# Mutations in an antibody Fv modelled against an archaeal N-acetyltransferase

An arginine on one strand of the target, an N-acetyltransferase from a Candidatus Verstraetearchaeota archaeon, met both chains of the starting antibody Fv. Beside it lay a proline-containing loop and a patch of leucine and aromatic side chains. All structures and binding effects here were computed, and experiments might show otherwise.

Target sequence: MSARNQESTYKPIIRESQGLIFIRLAPGKYAFLRYSVNEGKMFINEAYTPEEYRGRGLATKLMEAAVSYAKERNLKIIPVCSFARHYLNKHPELSNLFEQA

Starting Fv: VH: DVQLQESGPSLVKPSQTLSLTCSVTGDSISFYFWSWIRKFPGNRLEYMGYVHYTGRSEYNPSLKSRISITRDTSKNQYYLDLNSVTTEDTATYYCANDDPEYWGQGTLVTVSA VL: DIVLTQSPATLSVTPGNSVSLSCRASQSVLFFLHWYQQKSHESPRLLIKATDVLNSGIPSRFSGSGSGTDFTLSINSVETEDFGMYFCQQGFNSSYTFGGGTKLEIK

Folding the sequences together gives this model.
């Protein structure tokens, strides 16, 4: 039981139809990335974490899911939002997966 | 199979505290989120708040000054207390889990002098 | 508060025909929009979660679509057991606002 209790793992969920990768933190509280896919490229357009949940590595977990998704589908990542750009700076080993915005 | 059942008074006088109990079977309230929702005459639903599985509670801002949602894990029950009620608090009160997905049967509470 | 406006308020339909119910949010809720059915003397029943995910045990004639501020619940080939109230509800913020409902009734 408990498929709806993600707090123990903070496992991201991907909704391809909505261009969203998210973690449900509580009723009405979500951390998420918004993305779009066009011409073999995955644009990371927005990252959001509720203020009271910041500093727990949630945005990093969301980016990790985005990287895995892009690798599975042979997509290049365009880091449009500032968090995605900072993530690339911290992970130079991933530079071949990223392109400039 | 999670089941929820509301209990408490059906009539409360204005200015009193409305107190309801939700009894849960089929799972432990030490997991998930446990909510209260009410339905006013005229089919308007209002989410009132929840108790977190750690015991902390969050409330709809419109009710924050007069609502309390608490729990007793040893009885597998959680509670609604709504202070200073008026006739505008007349509604069917539901307990429900997560999102919410599973709902109790609902209990009509009338606030009347 | 995020306001959800459902239309029409009442929808009359002959069984076998298809219908669409509208829910419009006053500001974006992304895709965190849920649909409930409530029949007379029953508790609400979750139909669609997160815009377009059919809840377990719900017939496939129900579907959801939309994003942001505009959402639709579709019922393909309405059956007699489908008559009742339908509510949308946003799960984007902690107020968890519900729409005012659409009554689906036999024509």
């Amino acid at each position: 039981m408990s498929a709806r209790n993600q707090e123990s793992t903070y496992k991201p969920i991907i909704r391809e139809s909505q261009g969203l990768i998210f973690i449900r933190l509580a009723p009405g509280k979500y951390a998420f990335l918004r993305y779009s896919v066009n011409e073999g490229k995955m644009f990371i357009n927005e990252a959001y974490t509720p203020e009271e949940y910041r500093g727990r590595g949630l945005a990093t977990k969301l980016m990790e899911a985005a990287v895995s998704y892009a690798k599975e589908r042979n997509l290049k990542i365009i880091p449009v939002c500032s968090f995605a750009r900072h993530y690339l700076n911290k992970h130079p080993e991933l530079s071949n997966l990223f392109e400039q915005a | 199979d999670v089941q929820l059942q509301e209990s408490g008074p059906s009539l409360v006088k204005p200015s009193q505290t409305l107190s309801l109990t939700c009894s849960v079977t089929g799972d432990s309230i030490s997991f998930y989120f446990w909510s209260w929702i009410r339905k006013f005459p005229g089919n308007r639903l209002e989410y009132m708040g929840y108790v977190h599985y750690t015991g902390r509670s969050e409330y709809n801002p419109s009710l924050k000054s007069r609502i309390s949602i608490t729990r007793d894990t040893s009885k597998n029950q959680y509670y609604l207390d709504l202070n200073s009620v008026t006739t505008e608090d007349t509604a069917t009160y539901y307990c429900a889990n997560d999102d919410p997905e599973y709902w109790g049967q609902g209990t009509l509470v009338t606030v009347s002098a | 508060d995020i306001v959800l406006t459902q239309s029409p308020a009442t929808l009359s339909v002959t069984p076998g025909n298809s219908v669409s119910l509208s829910c419009r949010a006053s500001q974006s809720v992304l895709f965190f929009l849920h649909w409930y059915q409530q029949k007379s003397h029953e508790s609400p029943r979750l139909l669609i979660k997160a815009t377009d995910v059919l809840n377990s045990g719900i017939p496939s004639r129900f579907s959801g679509s939309g994003s942001g501020t505009d959402f639709t619940l579709s019922i393909n080939s309405v059956e007699t057991e489908d008559f009742g109230m339908y509510f949308c509800q946003q799960g984007f913020n902690s107020s968890y606002t519900f729409g005012g409902g659409t009554k689906l009734e036999i024509k």

Numbering ran sequentially along each chain, with antibody residues labelled heavy or light. The arginine, target R24, initially formed salt bridges with heavy D98 and D99 and a hydrogen bond with light Y96. Each mutant was made from, and compared with, the best design so far, called the template.

## 1. Heavy F31D

Heavy F31, in CDR-H1, had no stable contact with the target. The F31D mutant was predicted to engage the target more strongly than the starting design and became the template.

Heavy D31 formed a backbone-to-backbone hydrogen bond with target N5. Heavy F33 and D98 reached target A3, and heavy D99 reached target M1, while light Y96 lost target G28. The new contacts suggested a closer fit to the target's N-terminal segment rather than a specific need for aspartate.

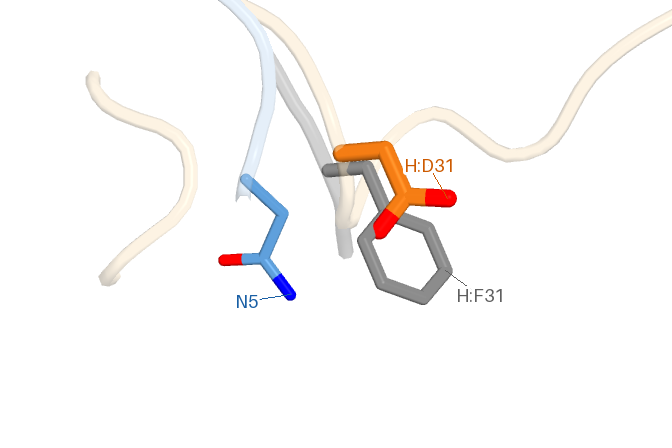
Heavy F31D beside target N5, with the old side chain in gray, the new one in orange and the target in blue. Here and below, any dashes link polar atoms that lie close in one sampled model; a bond that most other predictions lack is treated as absent in the text.

## 2. Heavy Y32I/Y50R

Heavy Y32 lay against target R4 and hydrogen-bonded to it, while heavy Y50 rested on target P27. The mutant's predicted affinity was about maintained, and the template stayed unchanged.

Heavy I32 kept only the packing, and heavy R50 hydrogen-bonded to the P27 backbone. Heavy D98 lost its salt bridge with target R24, but heavy E58 gained one with target K29. These and other exchanges may have cancelled out.

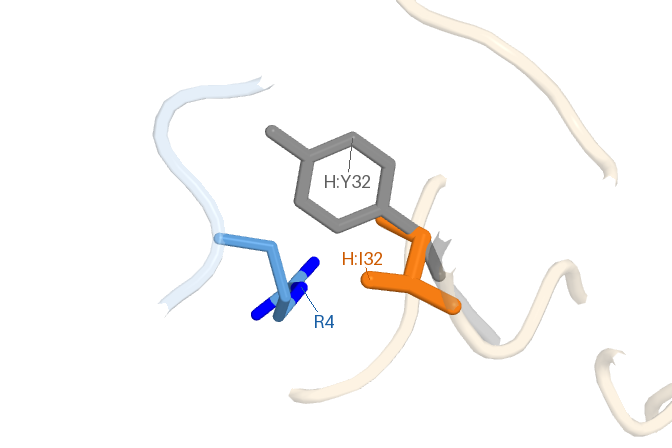
Heavy Y32I beside target R4, with the old binder superimposed on the new pose.

## 3. Heavy F33N with light F32L

Heavy F33 contacted target A3, A26 and P27, and light F32 covered target L20, F22 and Y30. The modelled association was far weaker than the template's, and both mutations were dropped.

No reliable binding arrangement emerged. Removing aromatic rings from both largely nonpolar patches probably cost too much packing, although the two effects could not be separated.

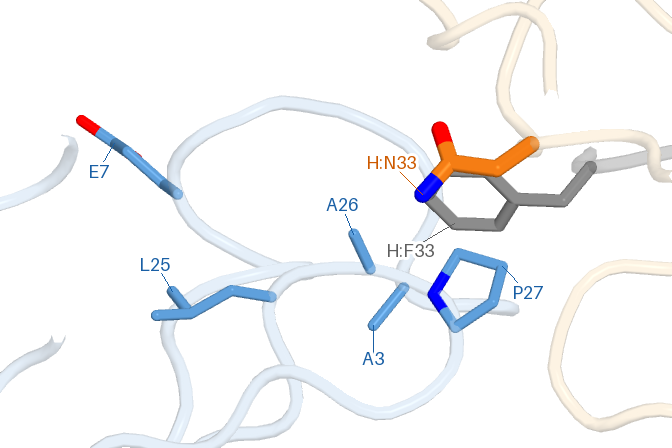
Heavy F33N with target A3, E7, L25, A26 and P27.

## 4. Heavy E58F with light G91A

Heavy E58 had no persistent target contact, and light G91, in CDR-L3, only grazed target G28 and Y30. This pair improved predicted binding and became the template.

The backbone of light A91 hydrogen-bonded to target Y30, whereas heavy F58 made no lasting contact. The earlier gains at target M1 and A3 disappeared. Alanine, less flexible than glycine, may have steadied the loop, but this mutant alone could not assign the credit.

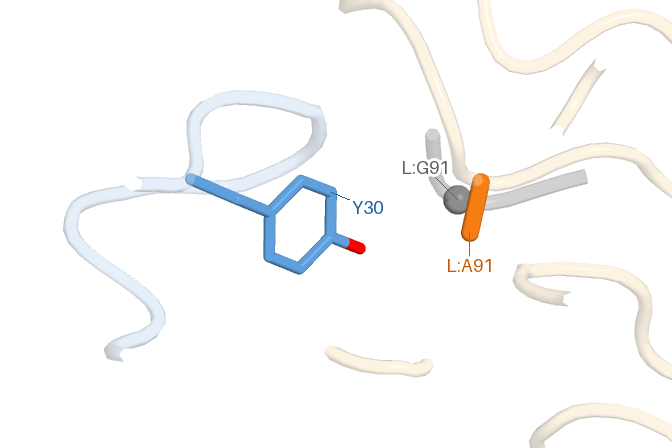
Light G91A beside target Y30.

## 5. Heavy Y53V/D98A

Heavy Y53 brushed target A3, and heavy D98 formed a salt bridge with target R24. The mutant was predicted to engage the target less strongly than the template and was not kept.

Heavy V53 had no stable contact, and heavy A98 lay against target P27. Leaving R24 without its acidic partner was a plausible cause, though Y53V may have contributed.

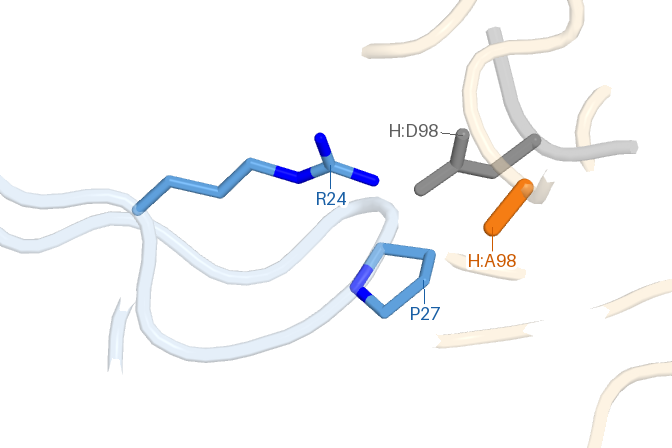
Heavy D98A with target R24 and P27.

## 6. Heavy D99R with light L30E

Heavy D99 made only marginal contact with target R24, while light L30 leaned on target F32 and R34. Predicted affinity decreased sharply, and the template was retained.

The Fv adopted a different pose. Heavy R99 lay against target R24, and light E30 hydrogen-bonded to target Y48 but sat near target E51. Each new side chain thus faced a like charge, and repulsion and lost leucine packing could both have mattered.

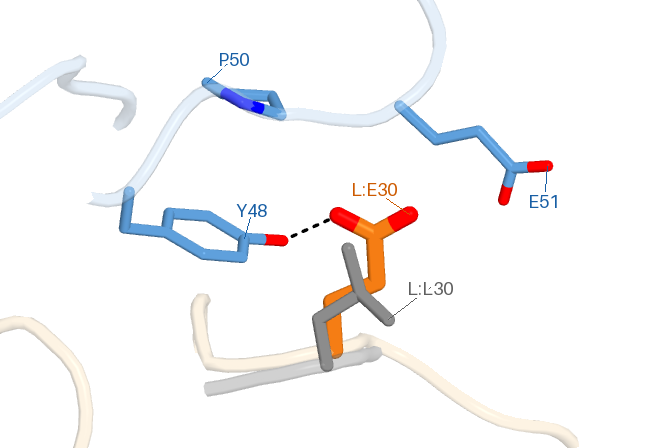
Light L30E with target Y48, P50 and E51, with the old binder superimposed on the new pose.

## 7. Light F31N/F32V

Light F31 lay across target R15, Q18, L20 and F22, next to light F32 on target L20, F22 and Y30. The computed interaction was much weaker than the template's, and the pair was discarded.

The mutant could not be placed on the target with confidence. A polar asparagine and a short valine probably covered this hydrophobic surface poorly, but either might have accounted for the loss.

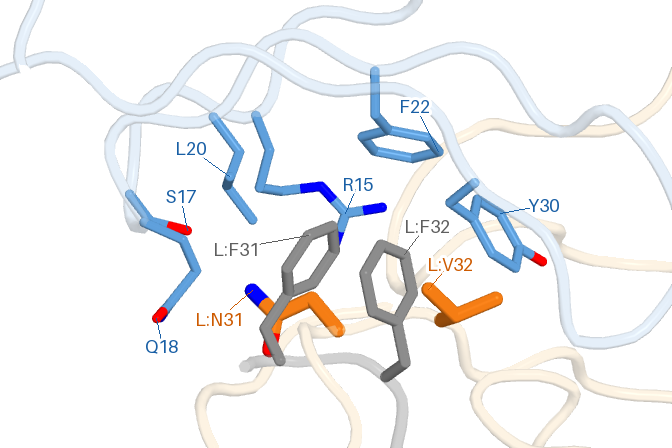
Light F31N/F32V with target R15, S17, Q18, L20, F22 and Y30.

## 8. Heavy Y50N

Heavy Y50, in CDR-H2, rested on target P27. Replacing it with asparagine greatly worsened predicted binding, so the tyrosine stayed.

Heavy N50 scarcely reached the proline. Aromatic rings pack well against proline, but arginine had been tolerated here alongside heavy Y32I, so the position seemed to need a side chain long enough to engage P27.

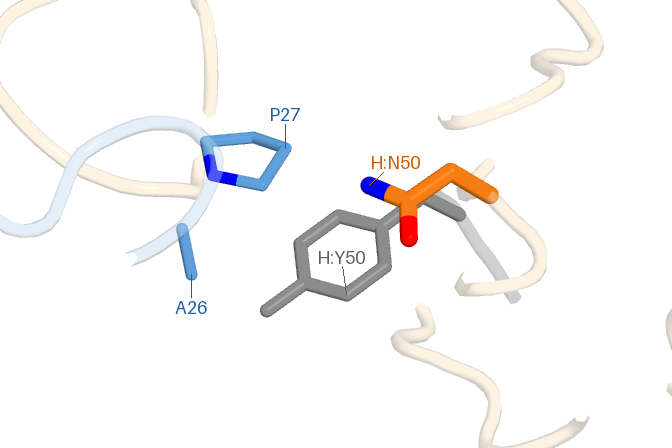
Heavy Y50N with target A26 and P27.

## 9. Light A91G

Light A91 hydrogen-bonded through its backbone to target Y30. The revertant was predicted to engage the target less strongly than the template, and alanine was kept.

Light G91 lost that bond and again only skimmed target G28 and Y30. Because heavy F58 remained in place, this isolated a benefit of alanine, possibly from restraining the backbone in a bonding conformation.

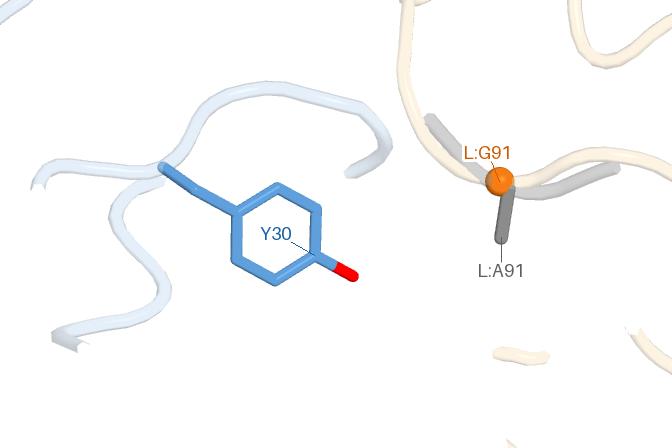
Light A91G beside target Y30.

## 10. Light D52Q

Light D52, in CDR-L2, hydrogen-bonded to target S17. The D52Q mutant's predicted affinity decreased, and it was set aside.

Light Q52 still bonded to S17, so the contacts did not explain the decline. The lost negative charge may have mattered, since target R15 lay nearby.

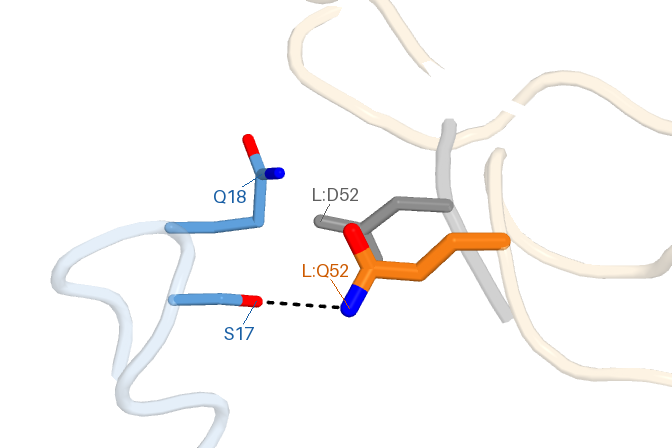
Light D52Q with target S17 and Q18.

## 11. Light F31M

Light F31 spanned target R15, Q18, L20 and F22. With methionine there, the modelled association was stronger than the template's, and this mutant became the new template.

Light M31 touched the same residues, leaving no obvious explanation. Its flexible, nonpolar side chain may have fitted this uneven surface better than a rigid ring.

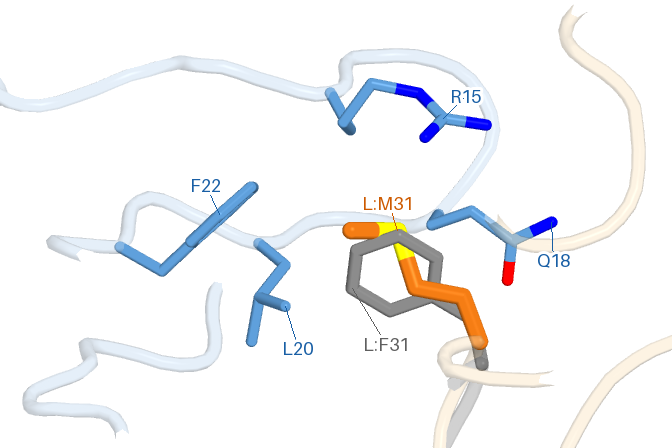
Light F31M with target R15, Q18, L20 and F22.

## 12. Heavy F33Y with light A91I

Heavy F33 sat against target A26 and P27, and light A91 made its backbone hydrogen bond to target Y30. Together the mutations improved predicted binding, and both were carried forward.

Heavy Y33 preserved the packing and added a hydrogen bond to the backbone of target L25, presumably through its hydroxyl. Light I91 kept the Y30 bond. The added bond offered a likely reason, but neither mutation was tested alone.

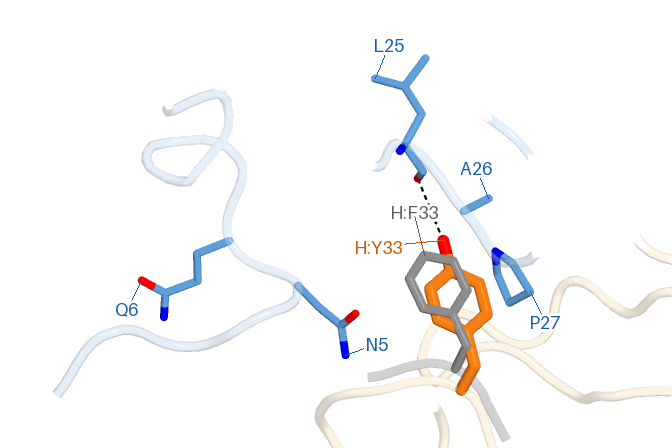
Heavy F33Y with target N5, Q6, L25, A26 and P27.

## 13. Light F32I

Light F32 covered target L20, F22 and Y30. The F32I mutant was predicted to engage the target far less strongly than the template and was rejected.

No dependable pose was found. Isoleucine is also hydrophobic, so the broad, flat ring was probably what this patch required. Losing it might also explain the mutants containing light F32L and F32V.

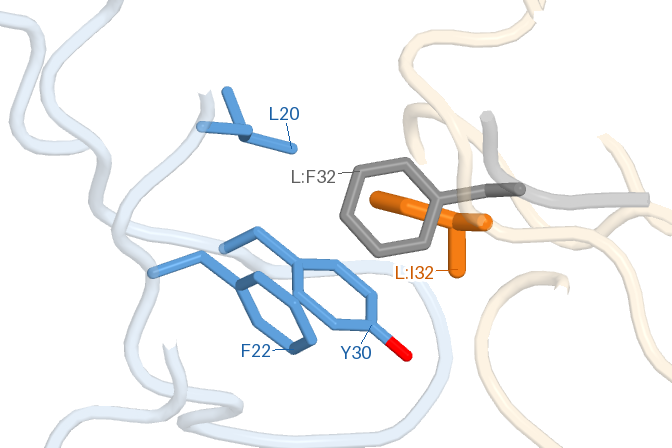
Light F32I with target L20, F22 and Y30.

## 14. Heavy D31W/H52K

Heavy D31 by now only grazed target A3, and heavy H52 had no consistent contact. Predicted affinity was roughly maintained, and neither mutation was adopted.

Heavy W31 found no stable partner, and heavy K52 just brushed target E7. Both positions appeared peripheral in this template, despite the earlier gain from heavy F31D.

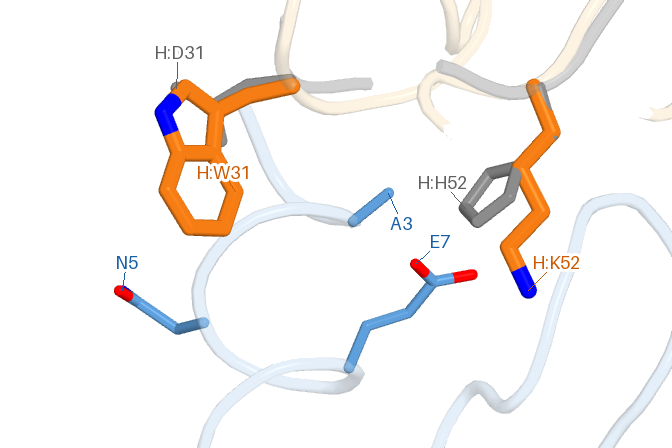
Heavy D31W/H52K with target A3, N5 and E7.

## 15. Light S94H

Light S94, in CDR-L3, made faint contact with target P27 and G28. In the S94H mutant, the modelled interaction was about as strong as in the template, which was retained.

Light H94 remained at the margin of the same residues, which probably explained the tolerance. Light D52 gained a hydrogen bond to target Q18 without evident benefit.

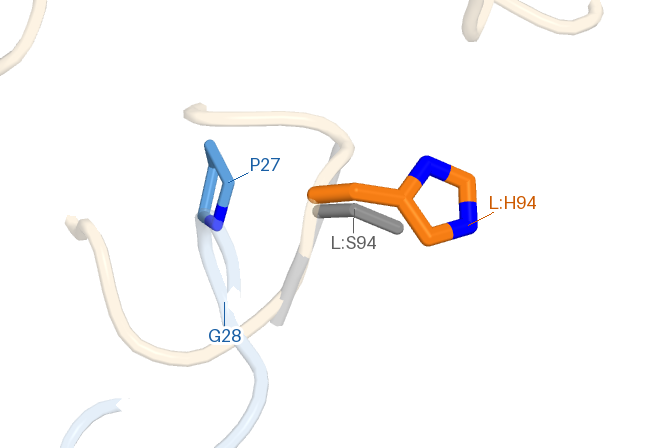
Light S94H with target P27 and G28.

## The final design

The best design was mutant 12, carrying heavy F31D/F33Y/E58F and light F31M/G91I relative to the start. Its predicted binding was far better than the starting Fv's, and its interface was modelled with confidence. That interface also included a salt bridge from light D52 to target R15, and backbone hydrogen bonds from light A50 to target R15 and from light framework G66 to target Q18.

Final Fv: VH: DVQLQESGPSLVKPSQTLSLTCSVTGDSISDYYWSWIRKFPGNRLEYMGYVHYTGRSFYNPSLKSRISITRDTSKNQYYLDLNSVTTEDTATYYCANDDPEYWGQGTLVTVSA VL: DIVLTQSPATLSVTPGNSVSLSCRASQSVLMFLHWYQQKSHESPRLLIKATDVLNSGIPSRFSGSGSGTDFTLSINSVETEDFGMYFCQQIFNSSYTFGGGTKLEIK

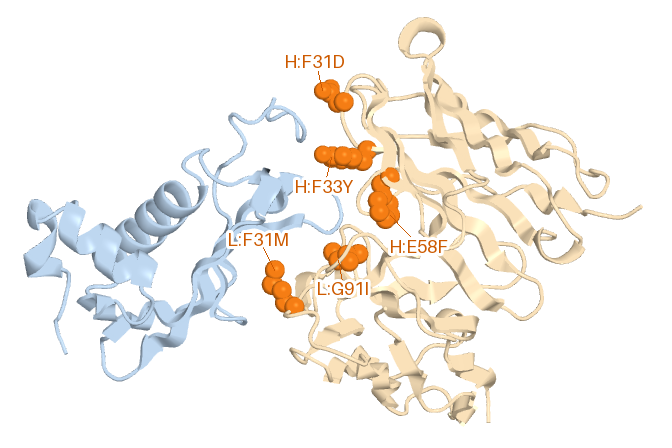
The final complex, with the target in pale blue, the Fv in pale orange and side chains that differ from the start as orange spheres.

## What the predictions favored

On the target's L20, F22 and Y30 patch, the predictions favored phenylalanine at light 32, with methionine beside it at light 31. At the target's P27 loop, they favored a long side chain such as tyrosine at heavy 50 and an aromatic residue at heavy 33. The best design combined tyrosine at heavy 33 with isoleucine at light 91, where alanine had already outperformed glycine.

Around this core, they favored aspartate at light 52, near target R15 and S17. Evidence from paired mutations only also supported aspartate at heavy 98, opposite target R24, and leucine at light 30. Heavy 31, heavy 52 and light 94 appeared tolerant in the final template.

The changes to avoid were aliphatic replacements for light F32, a short polar residue at heavy 50, glycine at light 91, loss of the charge at light 52 and, probably, like charges facing target R24 or E51.